# Remodelling an Antibody Fv Surface Against a DUF960 Domain

The target is a DUF960 domain-containing protein from Eubacteriales, possibly one domain of a longer chain. The binder is an antibody Fv, made of a heavy variable domain (VH) and a light variable domain (VL). Residues are numbered sequentially along each chain shown.

Target: MFDKERYITRGIMEQINPLIYLILWEMLDEKDVEEKDYLQVFDLKISEEEEGLQEIIHTQEKYNNSMKFYTNFGVNAKVYVIDTGESETMFLEGEL

Starting design: VH: QVQLVQSGAEVKKPGASVKVSCKASGYNFTDNLMHWVRQAPGQGLEYMGWISPYSGNTNYAQKFQGRVTMTRDTSISTVYMEVRRLRSDDTAVYYCATDIEDGDVWGQGTLVTVSS VL: DIVMTQSPSSLSASVGDRVTITCRASQNISKLLHWYQHEPGKAPKLLIYAALILAGGVTSRFSGSGSGTDFTLTISTLQPEDFATYYCLQSLQKTSTFGGGTKVDIK

Predicted structure:
Amino acid sequence: MFDKERYITRGIMEQINPLIYLILWEMLDEKDVEEKDYLQVFDLKISEEEEGLQEIIHTQEKYNNSMKFYTNFGVNAKVYVIDTGESETMFLEGEL
Amino acid sequence: QVQLVQSGAEVKKPGASVKVSCKASGYNFTDNLMHWVRQAPGQGLEYMGWISPYSGNTNYAQKFQGRVTMTRDTSISTVYMEVRRLRSDDTAVYYCATDIEDGDVWGQGTLVTVSS
Amino acid sequence: DIVMTQSPSSLSASVGDRVTITCRASQNISKLLHWYQHEPGKAPKLLIYAALILAGGVTSRFSGSGSGTDFTLTISTLQPEDFATYYCLQSLQKTSTFGGGTKVDIK
Repeated sequence: MFDKERYITRGIMEQINPLIYLILWEMLDEKDVEEKDYLQVFDLKISEEEEGLQEIIHTQEKYNNSMKFYTNFGVNAKVYVIDTGESETMFLEGEL
Repeated sequence: QVQLVQSGAEVKKPGASVKVSCKASGYNFTDNLMHWVRQAPGQGLEYMGWISPYSGNTNYAQKFQGRVTMTRDTSISTVYMEVRRLRSDDTAVYYCATDIEDGDVWGQGTLVTVSS
Repeated sequence: DIVMTQSPSSLSASVGDRVTITCRASQNISKLLHWYQHEPGKAPKLLIYAALILAGGVTSRFSGSGSGTDFTLTISTLQPEDFATYYCLQSLQKTSTFGGGTKVDIK
């Protein structure tokens, strides 16, 4: 899984800065995610405690990881990546 | 059009302080962190820290802790950076900068010269 | 602090050459690596952000690659206006860190 051509939806393109969605792909590709589920979940949250801090929680069954970094382009969103057997697509909650 | 316009060059003696201003226009001033970077003659770029114009919160690189103060005045969309107890090795061009969509914007730079 | 090590510290090249500059981080910084061009007498200019995204208005002769700890800036066909010092910057930590710079001189 997750070795196929990658796509992002128009919603991702319009609402998620490239810095952020590239980091989502990087988190997905981390060595520590050995048994990838067909559905990957990313919770994107602008920190309420530290200004400019983007927090990301990556989850799949029996795995989670997090990352945080400072940016002017932070966003609150839930993002999915799905492996359909032919491609890998990143999309927003409610988009598909 | 996003612009950052800095105050003019300054000449100071060791032990004095300097306060450089950076006025923003063309975007919502409180949306973006403001970074400060300097370059001493013959040296590379050196990151100093940032201020949130929204809250006034600051974060300074360790080298500058205790000597640098950043403030802002939201009524005139201006950030200030002050270096105290100046030394000759504080001679540099000081820049303010912010990230915008698809790029960044820098002030024109402010030369601060510290000499006896 | 994360240490950013650039290589080489300087180089000389001819117009038309392909130029490669590297940056290594002391720890994994994911894609939080940015490249700047600094010409004497001007403010620095963002070239590449997130390791590989070309900033708006920047010529496509510039490209970036890498992730984690090892990153590369490439100038495909060096032009006279590319005569500058290039810096990498990490933005993972609360305060950022520049690399030491790479000066590109025209032969």

All structures and binding outcomes here are computed, not measured, and whether any design truly binds is unknown.

## The site

The target offers three kinds of surface. A helix carries Pro18, Leu19, Leu22, Ile23 and Glu26; a strand carries Met67, Phe69 and Tyr70; and loops present Glu50, Glu51, Asn72 and Phe73. In the starting design, VH lay mostly over the loops, with Ser52 and Ser55 hydrogen-bonded to target Glu51. VL covered the greasy helix and strand, chiefly through Leu32, Ala50, Leu52 and Ile53. Each swap below was tested on the running best, the most favorable design up to that point.

## VH Thr98Ile + VH Asp99Gln + VL Ser30Tyr + VL Leu92Asp

VH Asp99 made a backbone hydrogen bond to target Asn72 and lay against Phe73, while VH Thr98 only grazed Asn72. VL Ser30 sat on Met67, and VL Leu92 lightly touched Met67, Lys68 and Phe69. The four swaps together gave a large predicted loss of affinity, so the starting design remained the running best. The model reached no trustworthy placement, leaving no new contacts to read. One possible factor was the charged aspartate facing a largely nonpolar patch.

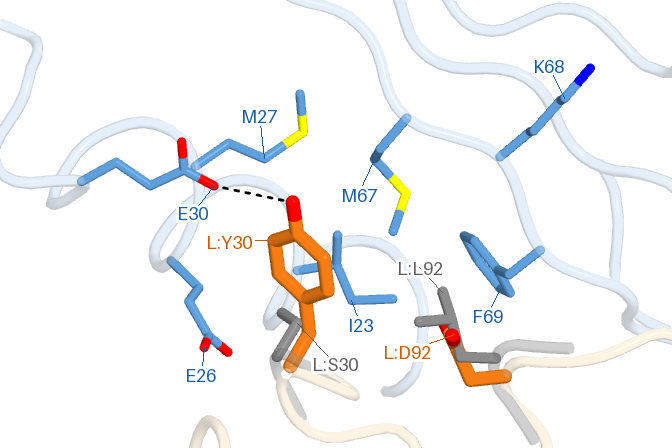
VL Ser30Tyr and VL Leu92Asp near target Ile23, Glu26, Met67 and Phe69, with old side chains gray, new ones orange and target residues blue. Dashes in these pictures mark polar contacts in a single prediction; only those that persist from model to model count as bonds in the text.

## VH Ser55Arg + VL Ala50Ile

VH Ser55 hydrogen-bonded to target Glu51, and VL Ala50 rested on Leu19. For this pair, the predicted direction of binding was steeply downward, and neither swap was kept. The binder's position could not be modelled with confidence. Arginine's charge should suit a glutamate, so the contacts offer no explanation.

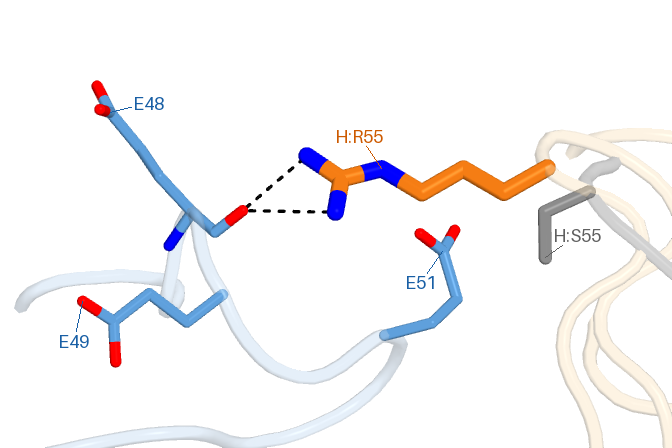
VH Ser55Arg near target Glu48, Glu49 and Glu51.

## VH Ile100Pro + VL Leu92Asn

VH Ile100 made slight contact with target Phe73, and VL Leu92 with Met67, Lys68 and Phe69. When both swaps went into the binder, predicted affinity for the target fell sharply; the starting residues stayed. Again no dependable pose emerged. Proline's rigidity and asparagine's polarity may each have been unwelcome, but the pair cannot separate them.

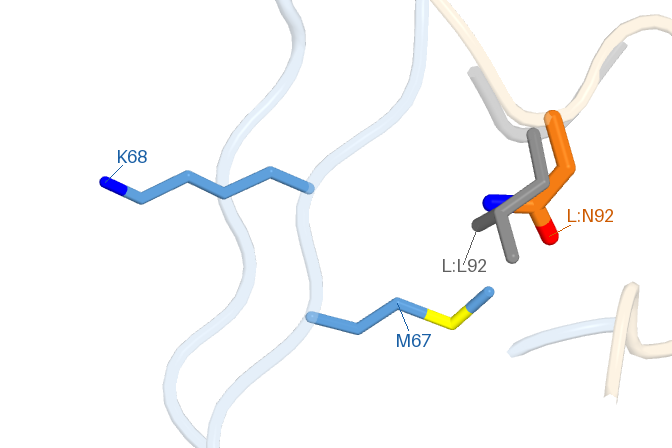
VL Leu92Asn near target Met67 and Lys68.

## VH Glu101Trp

VH Glu101 had only a light brush with target Asn17 and Phe73. Predicted binding affinity following this single swap turned out higher, and Trp101 was carried forward. The new residue lay across Ile16, Asn17, Pro18 and Phe73, and its backbone hydrogen-bonded to Asn17. VL Tyr49 also came to rest on Leu19, though VH Asp99 lost its contact with Phe73. The likely reason is that a large aromatic ring covers nonpolar surface that a small charged side chain cannot.

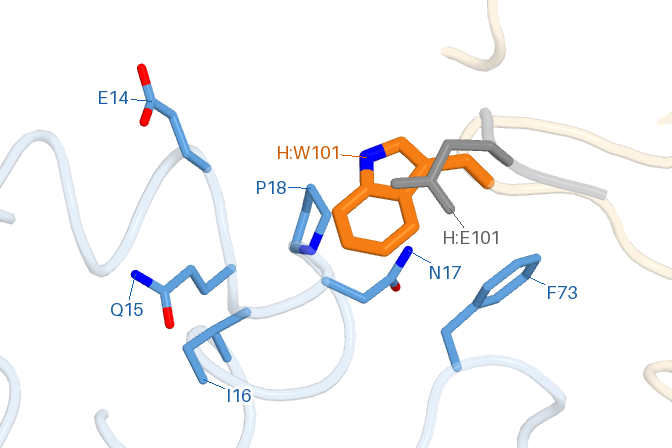
VH Glu101Trp near target Ile16, Asn17, Pro18 and Phe73.

## VH Ser55Val + VL Ser91Tyr

VH Ser55 still hydrogen-bonded to target Glu51, while VL Ser91 barely reached Tyr70. The pair was annotated, as a prediction, strongly affinity-reducing, and the running best was unchanged. No reliable arrangement of the complex was found. Valine cannot replace serine's side-chain hydrogen bond, and tyrosine is much bulkier than serine; either could have contributed.

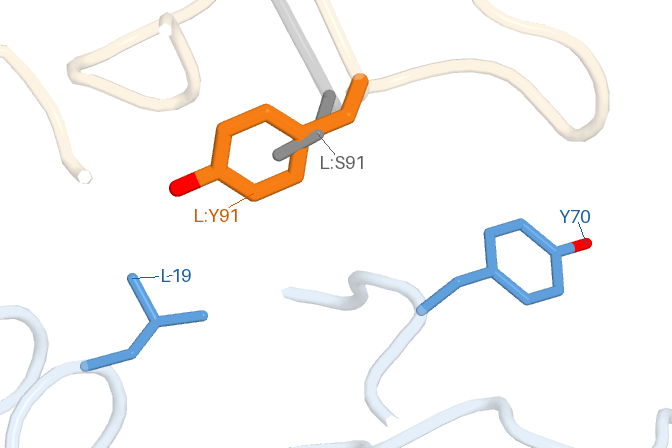
VL Ser91Tyr near target Leu19 and Tyr70.

## VH Leu33Phe + VL Leu32Ala

VH Leu33 made a backbone hydrogen bond to target Asn72. VL Leu32 lay against Leu19, Ile23, Met67 and Phe69. This double variant showed a predicted affinity gain, and both swaps were carried forward. Phe33 kept the backbone bond and added contacts with Glu51, Gly52 and Asn72, whereas Ala32 only skimmed Leu19. Elsewhere, VL Leu92 gained contact with Phe69 and a backbone-to-backbone hydrogen bond with Tyr70. The larger ring at position 33 plausibly helped, but the two swaps were never separated.

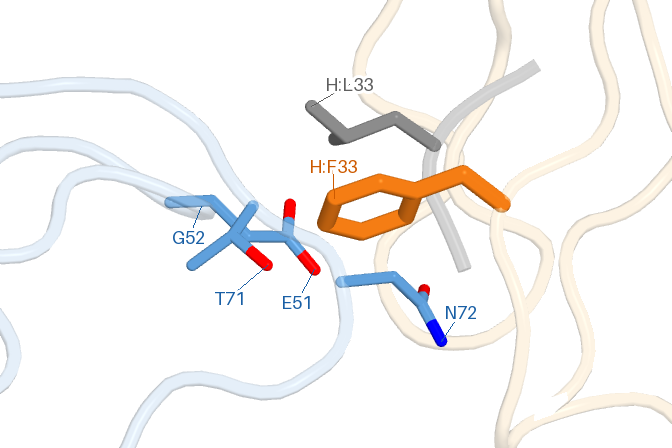
VH Leu33Phe near target Glu51, Gly52 and Asn72.

## VH Asp99Glu + VL Ile53Leu + VL Leu92Phe + VL Gln93Ser

VH Asp99 sat against target Phe73, and VL Ile53 against Pro18 and Leu22. VL Leu92 touched Phe69 and shared a backbone-to-backbone hydrogen bond with Tyr70, which VL Gln93 merely grazed. The predicted direction for the set was upward, and all four swaps were carried forward. Phe92 kept its bond and reached Met67 as well as Phe69; Glu99 added Asn72. Leu53 and Ser93 held the same neighbors as before. Phenylalanine's extra nonpolar surface may have contributed, though the set gives no swap sole credit.

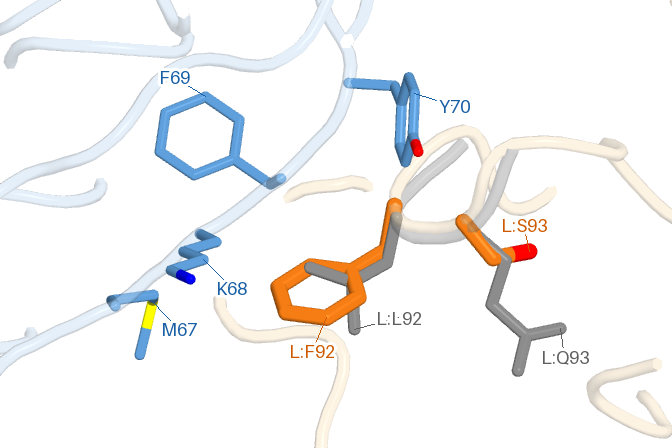
VL Leu92Phe and VL Gln93Ser near target Met67, Lys68, Phe69 and Tyr70.

## VH Tyr54Lys + VH Glu99Gln + VL Ser30Thr + VL Leu53Val

VH Tyr54 lightly touched target Glu51, and VH Glu99 lay on Asn72 and Phe73. VL Ser30 rested on Ile23 and Met67, and VL Leu53 on Pro18 and Leu22. With these four swaps in the binder, predicted affinity fell, and none was kept. Gln99 lost Asn72, and Val53 held Pro18 and Leu22 only weakly; Lys54 and Thr30 matched their predecessors. Valine's shorter side chain may explain part of the loss.

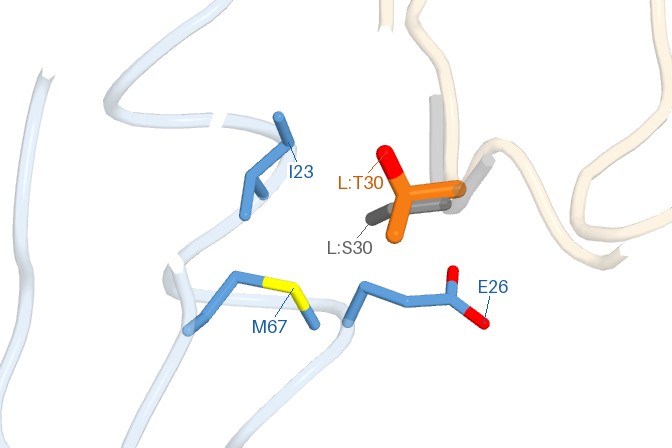
VL Ser30Thr near target Ile23, Glu26 and Met67.

## VH Asn32Gly

VH Asn32 hydrogen-bonded to target Asn72. Predicted affinity following its replacement was essentially unchanged, so the running best kept Asn32. Gly32 scarcely met Asn72, but VH Phe33 packed against that residue and VH Glu99 hydrogen-bonded to it. These neighbors probably compensated for the missing side chain.

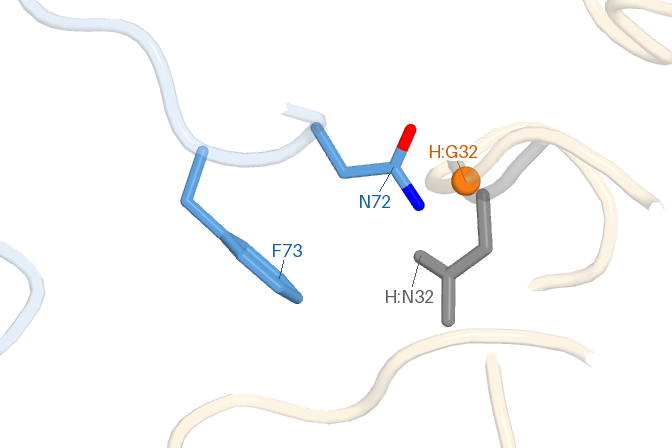
VH Asn32Gly near target Asn72 and Phe73.

## VH Trp101Thr + VL Leu53Glu

VH Trp101 covered target Gln15, Ile16, Asn17, Pro18 and Phe73, with a backbone hydrogen bond to Asn17. VL Leu53 lay on Pro18 and Leu22. The predicted annotation for the pair was affinity-reducing, and both original residues stayed. Thr101 kept only a faint touch on Phe73, while Glu53 still reached Pro18 and Leu22. Threonine is probably too small to replace the tryptophan, though the glutamate's charge may also have cost something.

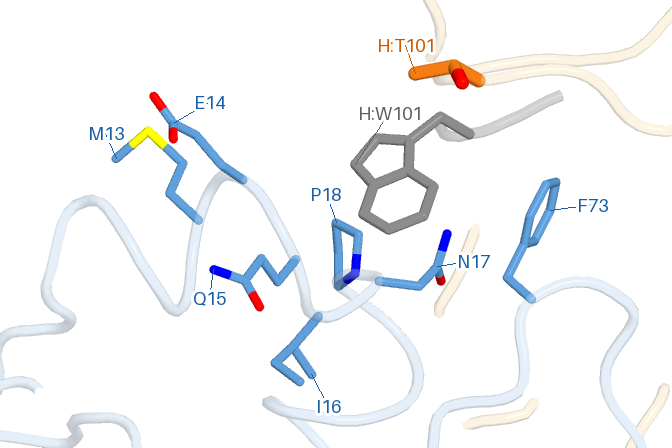
VH Trp101Thr near target Gln15, Ile16, Asn17, Pro18 and Phe73.

## VH Glu99Leu + VL Leu53Trp + VL Ser93Thr + VL Lys94Arg

VH Glu99 lay on target Asn72 and Phe73, VL Leu53 on Pro18 and Leu22, and VL Lys94 on Tyr70, with VL Ser93 just brushing Tyr70. This variant carried a large predicted affinity loss, and nothing was carried forward. Leu99 lost Asn72, but Trp53 and Thr93 kept their contacts, and Arg94 even added a salt bridge to Glu50. The contacts do not account for so large a drop.

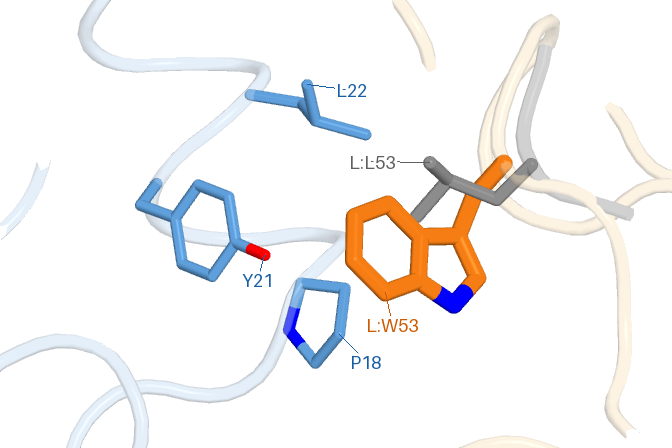
VL Leu53Trp near target Pro18, Tyr21 and Leu22.

## VH Glu99Asp

VH Glu99 touched target Asn72 and Phe73. For this single swap, binding showed no clear predicted direction, up or down, and the running best kept Glu99. Asp99 contacted the same two residues more weakly. Both side chains are negatively charged, which may be why the shorter one was tolerated.

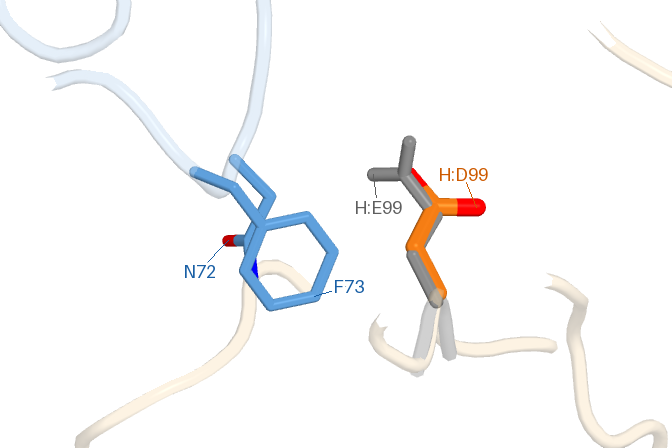
VH Glu99Asp near target Asn72 and Phe73.

## VH Ser55Glu + VL Leu52Tyr + VL Ser91Arg + VL Ser93Asn

VH Ser55 hydrogen-bonded to target Glu51, and VL Leu52 lay against Leu22. VL Ser91 skimmed Leu19 and Tyr70, and VL Ser93 skimmed Tyr70. When these swaps were made together, predicted affinity fell sharply, and the running best stood. Tyr52 still met Leu22, and Arg91 and Asn93 kept slight contact with Tyr70. Glu55, however, sat close to Glu51, where repulsion between like charges is a plausible contributor.

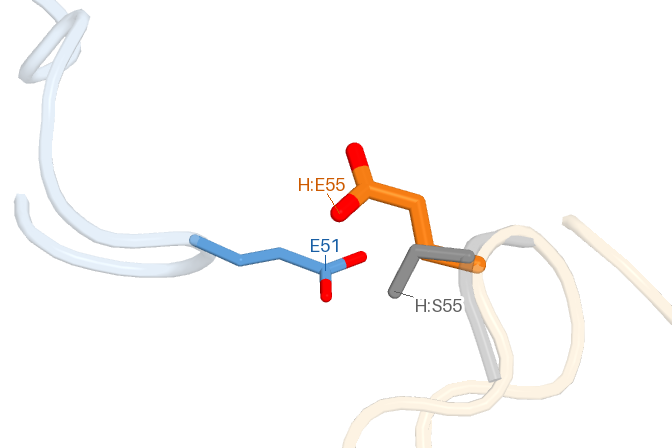
VH Ser55Glu near target Glu51.

## VH Tyr54Asp + VH Ser55Tyr + VL Ala32Val + VL Phe92Ile

VH Tyr54 grazed target Glu51, to which VH Ser55 hydrogen-bonded. VL Ala32 rested on Leu19, and VL Phe92 on Met67 and Phe69, with its backbone bonded to Tyr70. Predicted affinity turned out lower, and all four original residues stayed. Tyr55 lost the hydrogen bond, and Ile92 lost Met67 while keeping the backbone bond; Val32 still met Leu19. Isoleucine's smaller surface may have mattered, but the swaps are not separable.

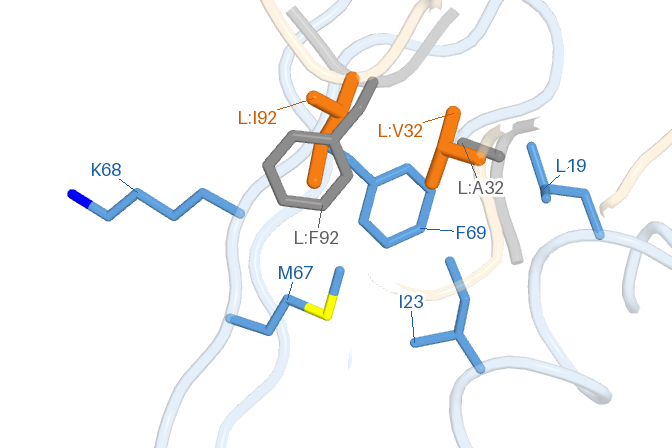
VL Phe92Ile and VL Ala32Val near target Leu19, Ile23, Met67 and Phe69.

## VH Ser55Leu

VH Ser55 hydrogen-bonded to target Glu51. The swap's predicted annotation was affinity-neutral, and the running best kept serine. Leu55 lost that bond but packed against the same glutamate. The new contact may have offset the missing bond.

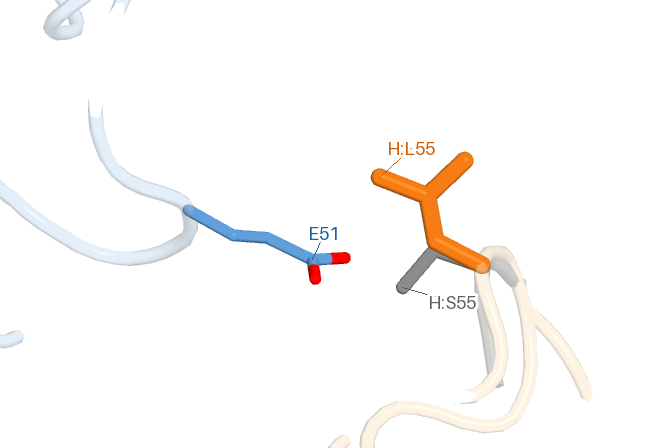
VH Ser55Leu near target Glu51.

## VL Ala50Gly + VL Leu53Asn

VL Ala50 lay on target Leu19, and VL Leu53 on Pro18 and Leu22. The double variant showed a large predicted affinity loss, and neither swap was kept. Both new residues made only marginal contact with the helix, even as VL Lys94 formed a salt bridge to Glu50. Reduced nonpolar cover is the likely reason.

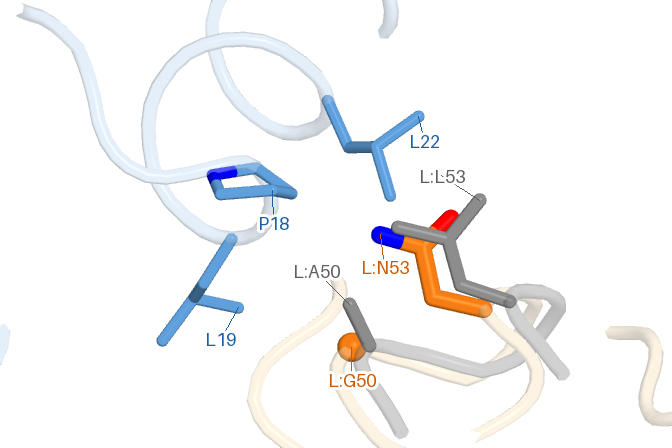
VL Leu53Asn and VL Ala50Gly near target Pro18, Leu19 and Leu22.

## VL Ser30Phe

VL Ser30 sat on target Ile23 and Met67. The predicted direction of binding was flat, and the running best kept serine. Phe30 added contact with Glu26, to which VL Lys31 formed a salt bridge, while VL Tyr49 lost Pro18. Gains and losses may have roughly cancelled.

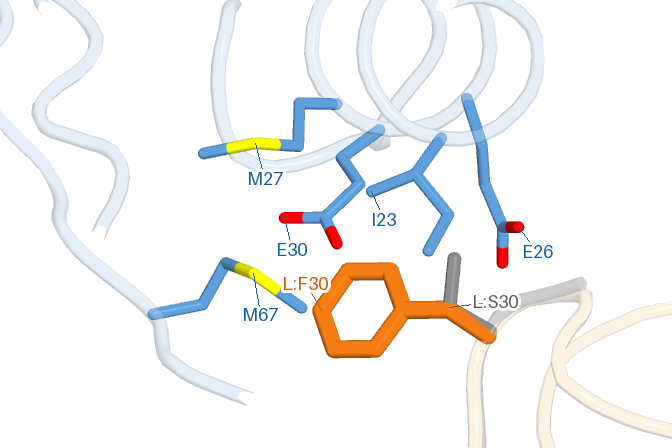
VL Ser30Phe near target Ile23, Glu26 and Met67.

## VH Phe33Leu + VH Ser55Glu + VH Glu99Phe + VL Ala50Leu

VH Phe33 covered target Glu51 and Gly52 and made a backbone hydrogen bond to Asn72. VH Ser55 hydrogen-bonded to Glu51, VH Glu99 lay on Asn72 and Phe73, and VL Ala50 on Leu19. With all four swaps in place, predicted affinity fell sharply, and none was retained. No credible pose was available to show why, though placing a glutamate near Glu51 again risked charge repulsion.

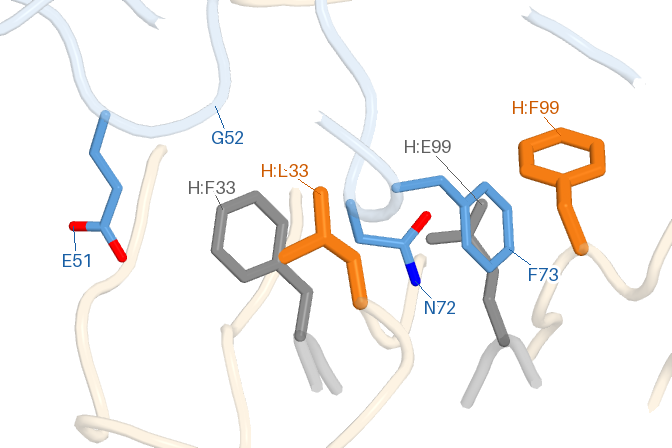
VH Phe33Leu and VH Glu99Phe near target Glu51, Gly52, Asn72 and Phe73.

## The final design

The overall best was the design carrying VH Leu33Phe, Asp99Glu and Glu101Trp with VL Leu32Ala, Ile53Leu, Leu92Phe and Gln93Ser. Its predicted advantage over the start was large, and its interface was modelled with confidence.

Final design: VH: QVQLVQSGAEVKKPGASVKVSCKASGYNFTDNFMHWVRQAPGQGLEYMGWISPYSGNTNYAQKFQGRVTMTRDTSISTVYMEVRRLRSDDTAVYYCATEIWDGDVWGQGTLVTVSS VL: DIVMTQSPSSLSASVGDRVTITCRASQNISKALHWYQHEPGKAPKLLIYAALLLAGGVTSRFSGSGSGTDFTLTISTLQPEDFATYYCLQSFSKTSTFGGGTKVDIK

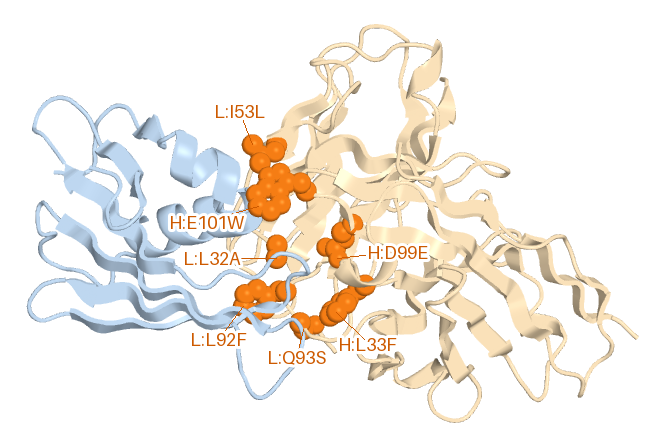
The whole final complex, with the target pale blue, the binder pale orange and the side chains that differ from the start shown as orange spheres.

## What this target wants from a binder

The predictions favor a large aromatic side chain at VH 101, over target Ile16, Asn17, Pro18 and Phe73. This is the clearest lesson, because tryptophan was tested there alone. Phenylalanine at VH 33, by Glu51 and Gly52, and at VL 92, by Met67 and Phe69, also appeared in improved designs, but always with other swaps.

Along the helix, the predictions favor compact nonpolar residues: leucine at VL 53, over Pro18 and Leu22, and alanine at VL 50, over Leu19. Polar, charged, smaller and bulkier substitutes there all belonged to losing combinations, so their individual costs remain uncertain.

Near Asn72 and Phe73, VH 99 accepted either acidic residue, while glutamine, leucine and phenylalanine appeared only in losing groups. Some positions looked forgiving: glycine at VH 32, leucine at VH 55 and phenylalanine at VL 30 each left the prediction about level. At VH 55, it seems prudent to avoid glutamate, which would face target Glu51, although it was never tested alone. A salt bridge to Glu50 is no substitute for good nonpolar cover, since designs that gained one still fell sharply in prediction.